User: The target is a bacterial HxlR family transcriptional regulator.

Target sequence: MKTFLHEGICPIRDILSRLGDKWSLLVLTTLYSNGTMRFNDIQRSLGDISQRMLTVTLRSLEADGLVHREVYPEVPPRVEYRLTDSGGI

Starting nanobody: QVQLQESGGGLVQAGGSLRLSCAASGSIFSDISIGWYRQAPGKEREFVATILYDGITFYADSVKGRFTISRDNAKNTVYLQMNSLKPEDTAVYYCAVYLKDGRFGEEDVDYWGQGTQVTVSS

The predicted pose of the binder on its target:
């Protein structure tokens, strides 16, 4: 666990100032709590995220190396998501 | 919304080749995965091939080695190259679009094309 301030209040203000990143944090914490999840499970867990926003968020997190996208080679295929070692906050 | 335009079907002799195209209009082509299904008269629609948004491909066993799915993001188009065609490949071929990156079964298709007829004569 990283401590970002010993006085505590500025981190909340910093988080709110980055509202464009709120979905990244929420996706990471959901995967941390639940382990491997399918797209629809993540969307349901977050509640009000749009399909488009979740898609963009997962692609960004995968590109950053924080989320692993596992493709299962069955027919037809399916995809699941989990944290990488680097994505463990 | 995504709109689909299929083309490239027709009549071909056994052993021949056809290339089907599925042009998707919309601003999110690079985010979608696209599959092909086919339905012969009197049979259930069956999976043929899928290409995921990142280019990973999957094929039904019955077409593996003969069909190749590919995508051209600059043209918003997915292709199905069908080689070594057999009479049993005769069917209406449907393009299928998946908006969600999760499951890629027939039940998960978000948009279907109108279909293009492929007829393989012996």
């Amino acid at each position: 666990m990283k401590t970002f301030l010993h006085e505590g209040i500025c981190p909340i203000r910093d988080i709110l100032s980055r509202l464009g990143d709120k979905w990244s944090l929420l996706v990471l914490t959901t995967l941390y709590s639940n382990g491997t999840m399918r797209f629809n499970d993540i969307q349901r867990s977050l509640g009000d995220i749009s399909q488009r926003m979740l898609t963009v968020t997962l692609r960004s997190l995968e590109a950053d190396g924080l989320v692993h996208r596992e493709v299962y080679p069955e027919v037809p295929p399916r995809v699941e998501y989990r944290l990488t070692d680097s994505g463990g906050i | 919304q995504v709109q689909l335009q299929e083309s490239g079907g027709g009549l071909v002799q056994a052993g021949g080749s056809l290339r089907l195209s599925c042009a998707a209009s919309g601003s999110i082509f690079s985010d979608i995965s696209i599959g092909w299904y086919r339905q012969a008269p009197g049979k259930e629609r069956e999976f043929v091939a899928t290409i995921l948004y990142d280019g990973i491909t999957f094929y039904a066993d019955s077409v593996k080695g003969r069909f190749t799915i590919s995508r051209d993001n600059a043209k918003n188009t997915v292709y199905l190259q069908m080689n070594s065609l057999k009479p049993e490949d005769t069917a209406v071929y449907y393009c299928a679009v998946y908006l969600k990156d999760g499951r890629f079964g027939e039940e998960d298709v978000d948009y279907w094309g109108q279909g293009t007829q492929v007829t393989v004569s012996s």

Every structure and binding effect here is a computed prediction, not a measurement.

True or false: G102Y in the nanobody, numbered sequentially, is predicted to strengthen binding.

Advisor: True, predicted binding improves greatly. In CDR3, G102 offers only a backbone hydrogen bond to the target's strand residue V79. Tyrosine keeps that bond and rests against target R38, F39 and N40, probably filling space that glycine leaves empty. This variant becomes the incumbent, the design to beat.

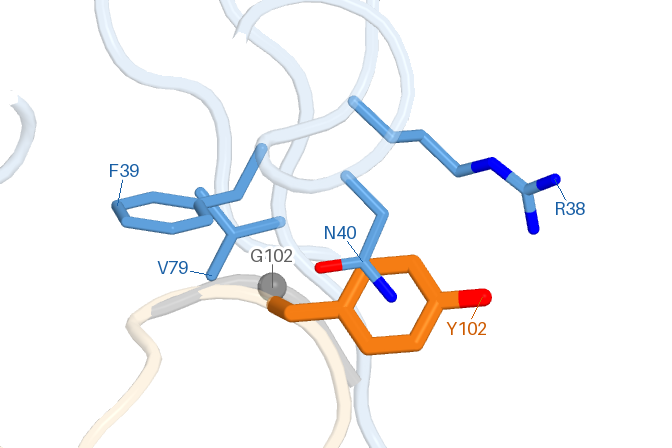
G102Y beside R38, F39, N40 and V79, with the old side chain gray, the new one orange and target residues blue. Each close-up shows one of several predicted models, with close polar atoms joined by dashes; some don't hold up in repeat predictions, and the text doesn't count them.

User: How do Y53R, I56R, K100F and Y102G together change affinity?

Advisor: They are predicted to lower it sharply. In CDR2, R53 trades tyrosine's hydrogen bond to target E62 for likely repulsion from R59 and R69, while R56 still touches target V71. In CDR3, F100 loses the bond to target N40, and G102 gives up the tyrosine packing. The blame could be shared.

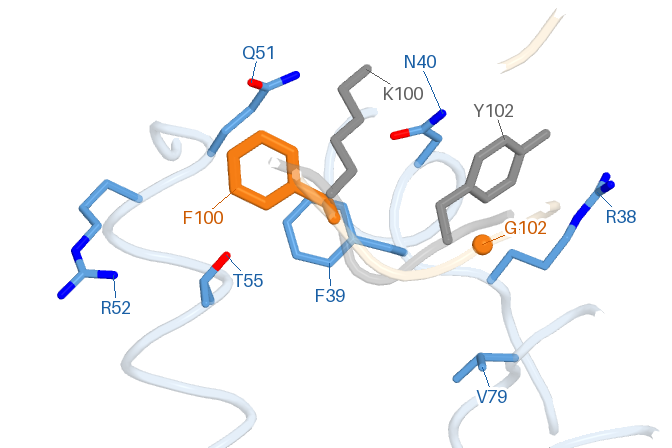
K100F and Y102G near target R38, F39, N40 and Q51.

User: Is the variant with I28W, D31E, K100Y and F104L predicted to improve on the incumbent?

Advisor: No, it is a large step backward. In CDR1, W28 loses contact with target R52, and E31 swaps T55 for a backbone bond to R59. Y100 leaves target F39 and N40 for Q51 and R52. Binder residues 102 and 104 lose their backbone bonds to target V79 and P77, suggesting a loosened CDR3.

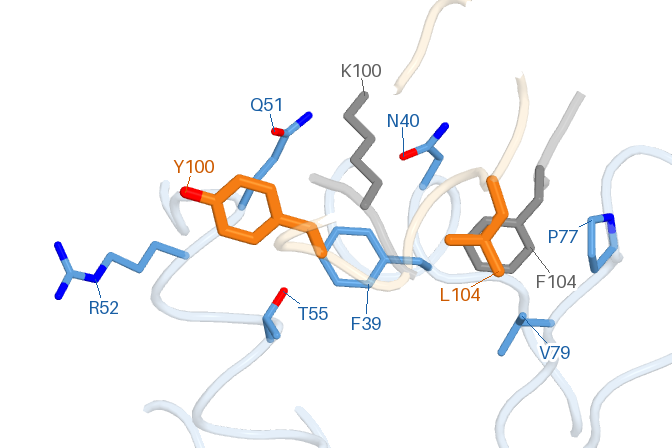
K100Y and F104L near target F39, N40, P77 and V79.

User: True or false: F58H strengthens predicted binding.

Advisor: False; it gets much weaker. F58 in CDR2 lies against target V71, P73 and P77, whereas histidine reaches only the prolines. A smaller, more polar ring probably suits this nonpolar patch poorly.

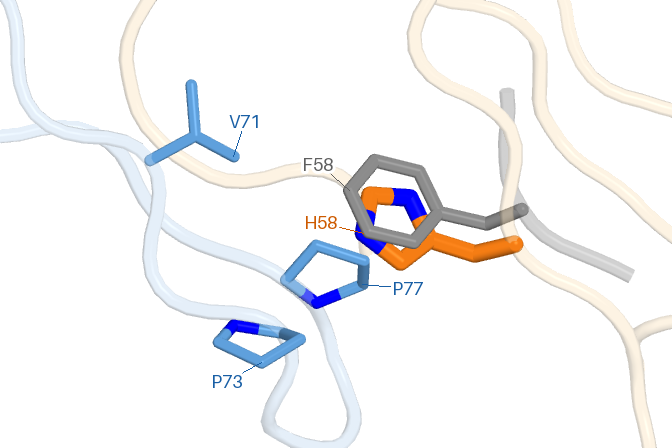
F58H beside target V71, P73 and P77.

User: How does I56K change affinity?

Advisor: It is expected to fall steeply. Lysine keeps isoleucine's contact with target V71 but brings a positive charge close to R69, a plausible cost.

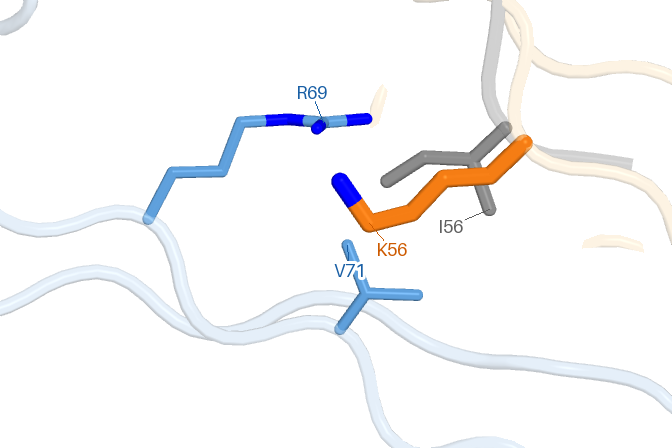
I56K beside target R69 and V71.

User: Does combining L52Q, D54I, L99V and Y102R beat the incumbent?

Advisor: No, it is predicted to be far worse, with no reliable binding pose. The substitutions remove the leucine against target V71 and the aspartate paired with R69, and put arginine at a site next to target R38. Without a trustworthy structure, these remain only suspects.

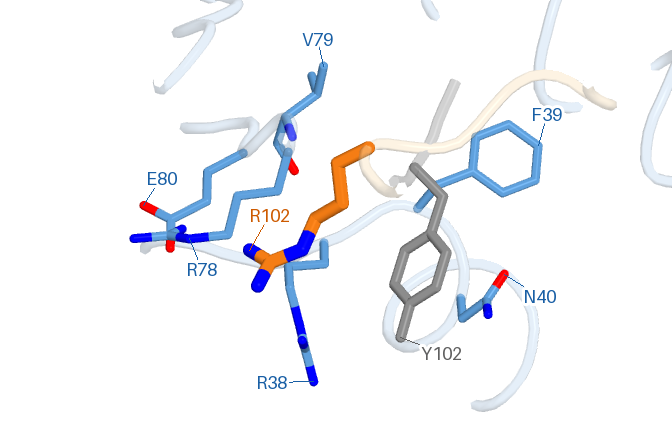
Y102R laid onto the earlier design's pose, near target R38, F39 and N40.

User: True or false: I28F, Y53K, F58W and L99K together strengthen binding.

Advisor: False; predicted binding is much weaker, and the nanobody cannot be placed with confidence. Lysine replaces a ring that lay against target R59 and R69, and tryptophan may crowd the patch around P73, but neither effect is isolated.

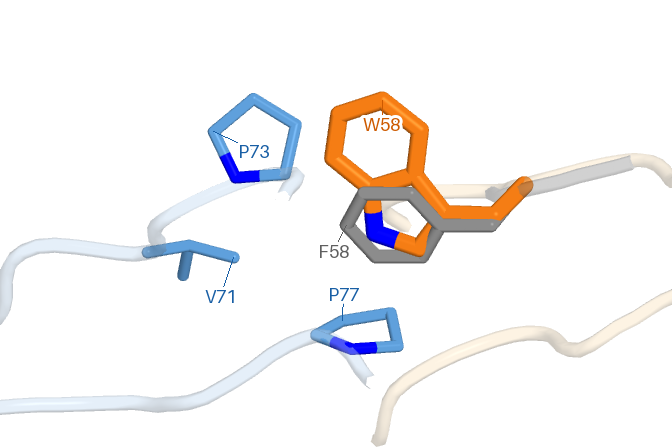
F58W laid onto the earlier design's pose, near target V71, P73 and P77.

User: What do I32S, K100I, D101E and R103S do to affinity?

Advisor: They are predicted to reduce it greatly, leaving the pose uncertain. I32 has no stable target contact to lose. In CDR3, however, isoleucine cannot copy K100's side-chain hydrogen bonding, and glutamate may be too long for D101's links to target R69 and Y81.

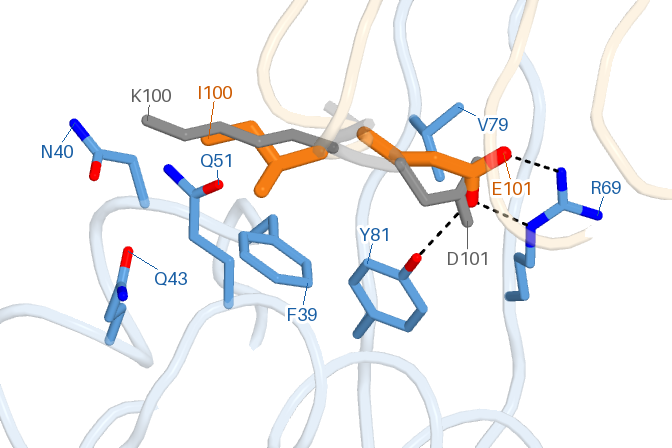
D101E and K100I near target N40, R69 and Y81.

User: Is the I28L, L52W, I56V and D101Q variant an improvement?

Advisor: No, it is modelled as far worse, again without a dependable pose. Glutamine lacks the charge for D101's salt bridge to target R69, and tryptophan adds bulk where L52 meets target V71. Either could contribute.

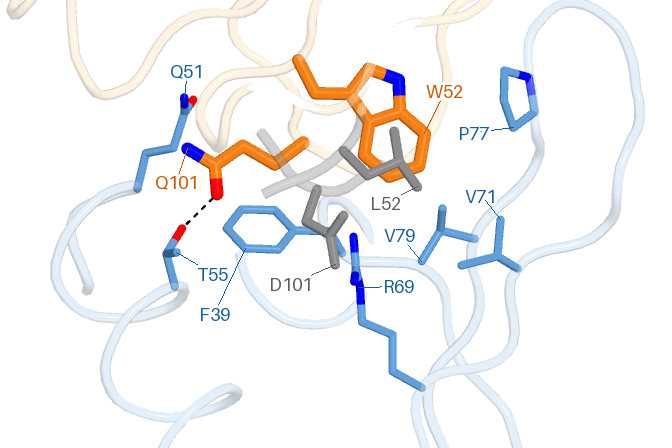
D101Q and L52W near target R69, V71 and V79.

User: True or false: D31T strengthens binding.

Advisor: False; predicted binding is essentially unchanged, and the incumbent stays. Both side chains rest on the target's helical T55, so this CDR1 position seems not to need its charge.

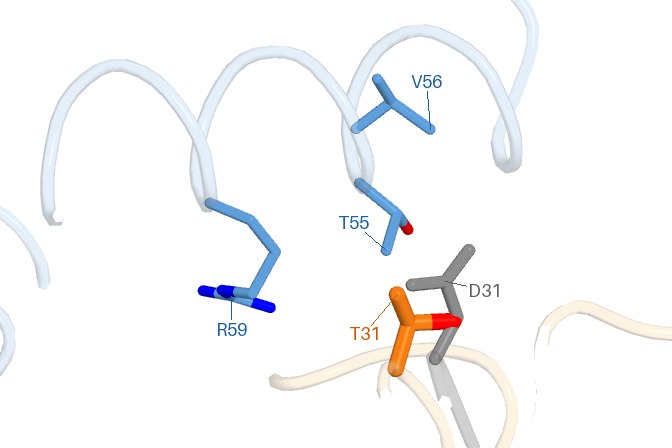
D31T beside target T55, V56 and R59.

User: How does L52P affect affinity?

Advisor: The prediction is a large drop. Leucine sits against target V71, while proline only grazes R69. Binder I56 also loses V71, and K100 loses its bond to target N40, suggesting that proline disturbs the fit beyond its own site.

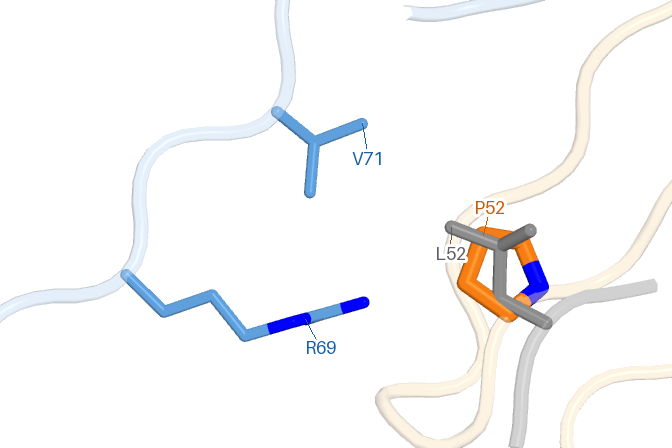
L52P beside target R69 and V71.

User: Do F29V, Y53W, I56K and Y102E together improve on the incumbent?

Advisor: Yes, this is a predicted improvement, and all four carry forward in the new incumbent. In CDR1, V29 meets target R52 and T55, where F29 had no lasting contact. W53 still lies against target R59 and R69, though without the E62 bond. E102 keeps the target R38 and V79 contacts and adds hydrogen bonds to N40's side chain and backbone.

K56 still sits near target R69. Since I56K alone fares badly, the other substitutions may offset it, but none can be credited individually.

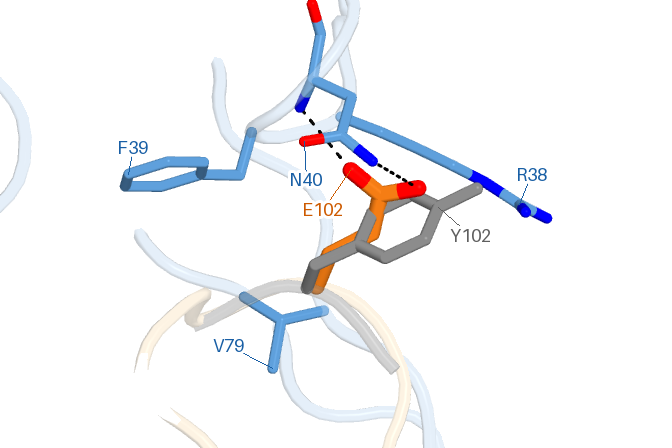
Y102E beside target R38, F39, N40 and V79.

User: True or false: L52F, D54E, L99P and R103E together strengthen binding.

Advisor: False; modelled binding falls sharply and no convincing pose emerges. Proline may disrupt the backbone bond from binder position 99 to target Q51. The other changes alter side chains contacting target V71, R69, P76 and R78, so the cause is unresolved.

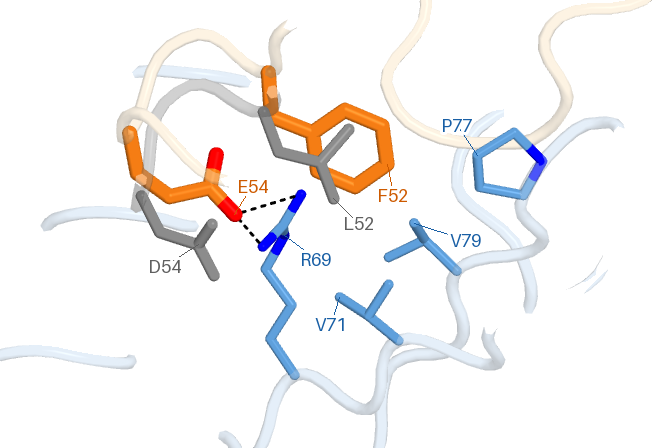
L52F and D54E near target R69 and V71.

User: How do I28D, D31W, W53E and G105L change affinity?

Advisor: They are predicted to lower it greatly. E53 forms salt bridges with target R59 and R69, W31 contacts V56 and R59, and L105 contacts P76, while D28 has no steady partner. Binder S30 loses its bond to target R59. The contacts do not readily explain the drop, though new salt bridges may be poor compensation for the ring at 53.

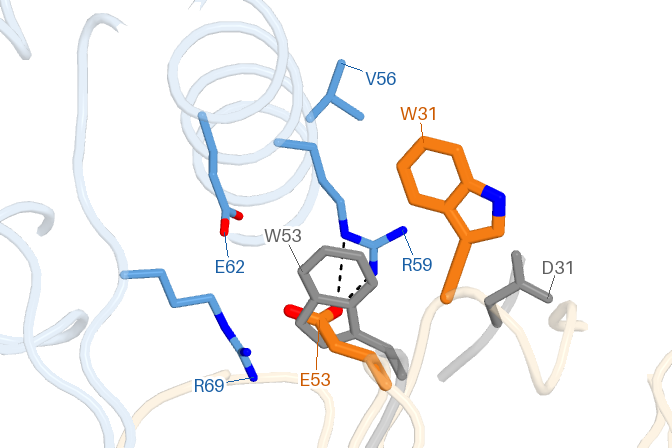
W53E and D31W near target V56, R59 and R69.

User: Is W53S an improvement on the incumbent?

Advisor: No, it is a major predicted setback. Tryptophan spans target R59 and R69, but serine scarcely reaches R69. This lone substitution supports the value of a broad ring, since aromatic faces pair well with arginine.

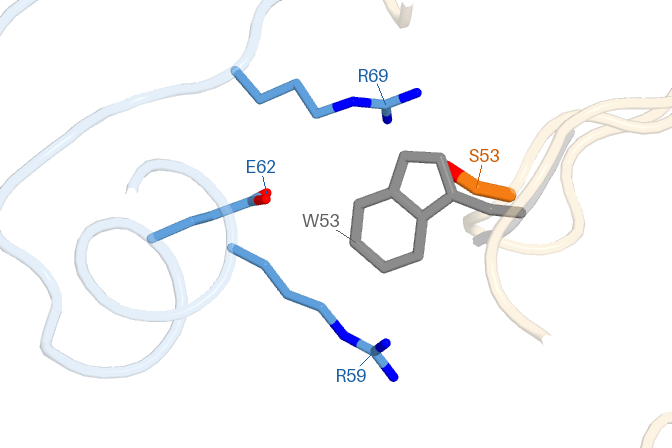
W53S beside target R59, E62 and R69.

User: True or false: W53Y, K100Y, E102G and R103Q together strengthen binding.

Advisor: False; predicted binding gets weaker. Y53 regains the bond to target E62. But Y100 moves off target F39 and N40, and G102 loses the bonds to N40 and V79. Q103 bonds to target N40 while giving up P76 and R78. The CDR3 losses may outweigh the gains.

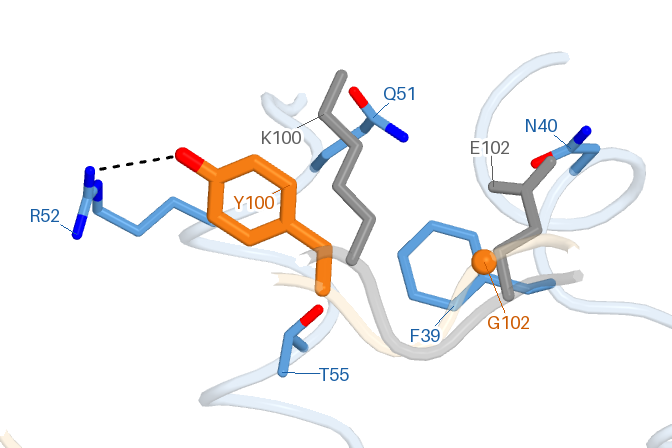
E102G and K100Y near target F39, N40 and Q51, with the old binder laid onto the new pose.

User: What does D54S do to affinity?

Advisor: It is expected to lower it. The CDR2 salt bridge to target R69 becomes a neutral hydrogen bond. Other contacts shift too, but a negative charge seems preferable here.

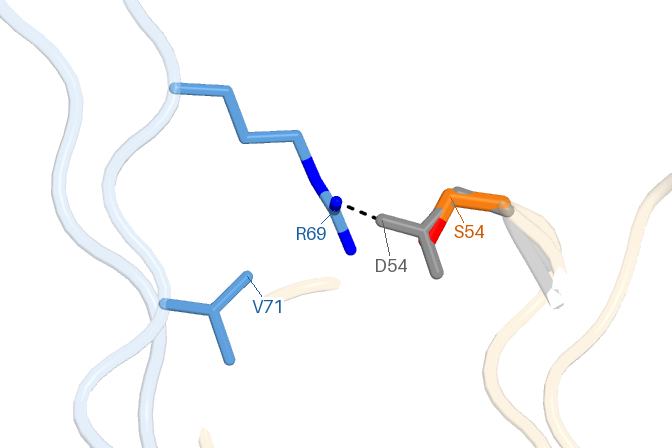
D54S beside target R69 and V71.

User: Does the D31E, W53A, D54E and F104Y variant beat the incumbent?

Advisor: No, it is predicted to be much worse. E31 gains a salt bridge to target R52, and E54 keeps the one to R69. However, A53 hardly reaches target R59, and Y104 holds P77 but loses V79. Removing the ring at 53 is a likely contributor, as with W53S.

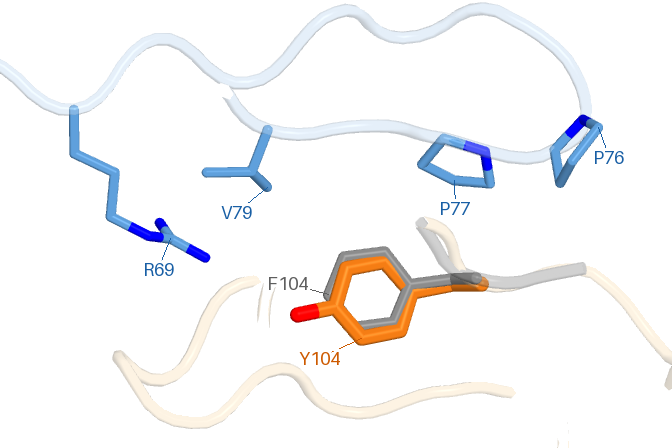
F104Y beside target P76, P77 and V79.

User: True or false: D31I, E102Y, R103K and F104W together strengthen binding.

Advisor: False; it is predicted to be far weaker, with no trustworthy pose. Tyrosine at 102 served well earlier, and tryptophan might be too bulky for F104's place against target P77 and V79, but the effects cannot be separated.

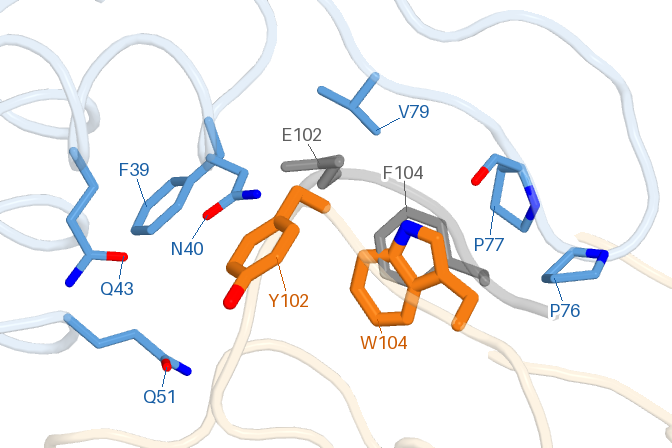
E102Y and F104W near target F39, N40, P77 and V79.

User: Which design is best overall, and what does this target want from a binder?

Advisor: The best carries F29V, Y53W, I56K and G102E. It is predicted to bind far better than the start, with a confidently modelled interface.

Final sequence: QVQLQESGGGLVQAGGSLRLSCAASGSIVSDISIGWYRQAPGKEREFVATILWDGKTFYADSVKGRFTISRDNAKNTVYLQMNSLKPEDTAVYYCAVYLKDERFGEEDVDYWGQGTQVTVSS

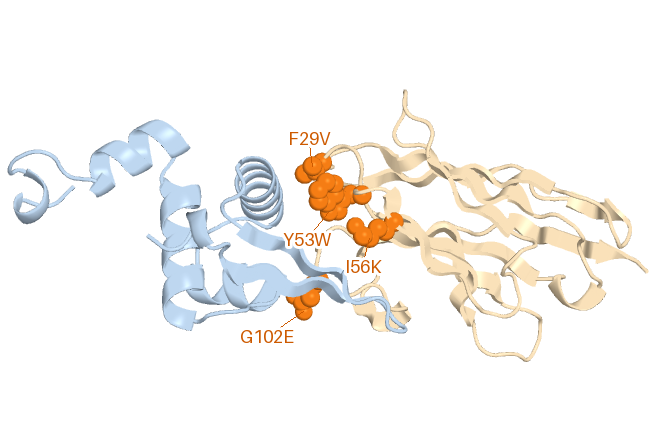
The final complex, with the target pale blue, the binder pale orange and side chains that differ from the start as orange spheres.

In CDR2, the predictions favor an aromatic ring at 53 against target R59 and R69, aspartate at 54 paired with R69, leucine at 52 against V71, and phenylalanine at 58 on P73 and P77.

In CDR3, they favor tyrosine or glutamate over glycine at 102, reaching target R38 and N40 while the backbone bonds to V79. K100 at target F39 and N40, D101 at R69 and Y81, and F104 at P77 and V79 look worth keeping, although they change only in combinations. In CDR1, V29 adds contact with target R52 and T55, and position 31 tolerates threonine.

The predictions argue against small side chains at 53, proline at 52, histidine at 58 and loss of the charge at 54. Positive charge near target R69 also looks risky, even though the best design carries K56.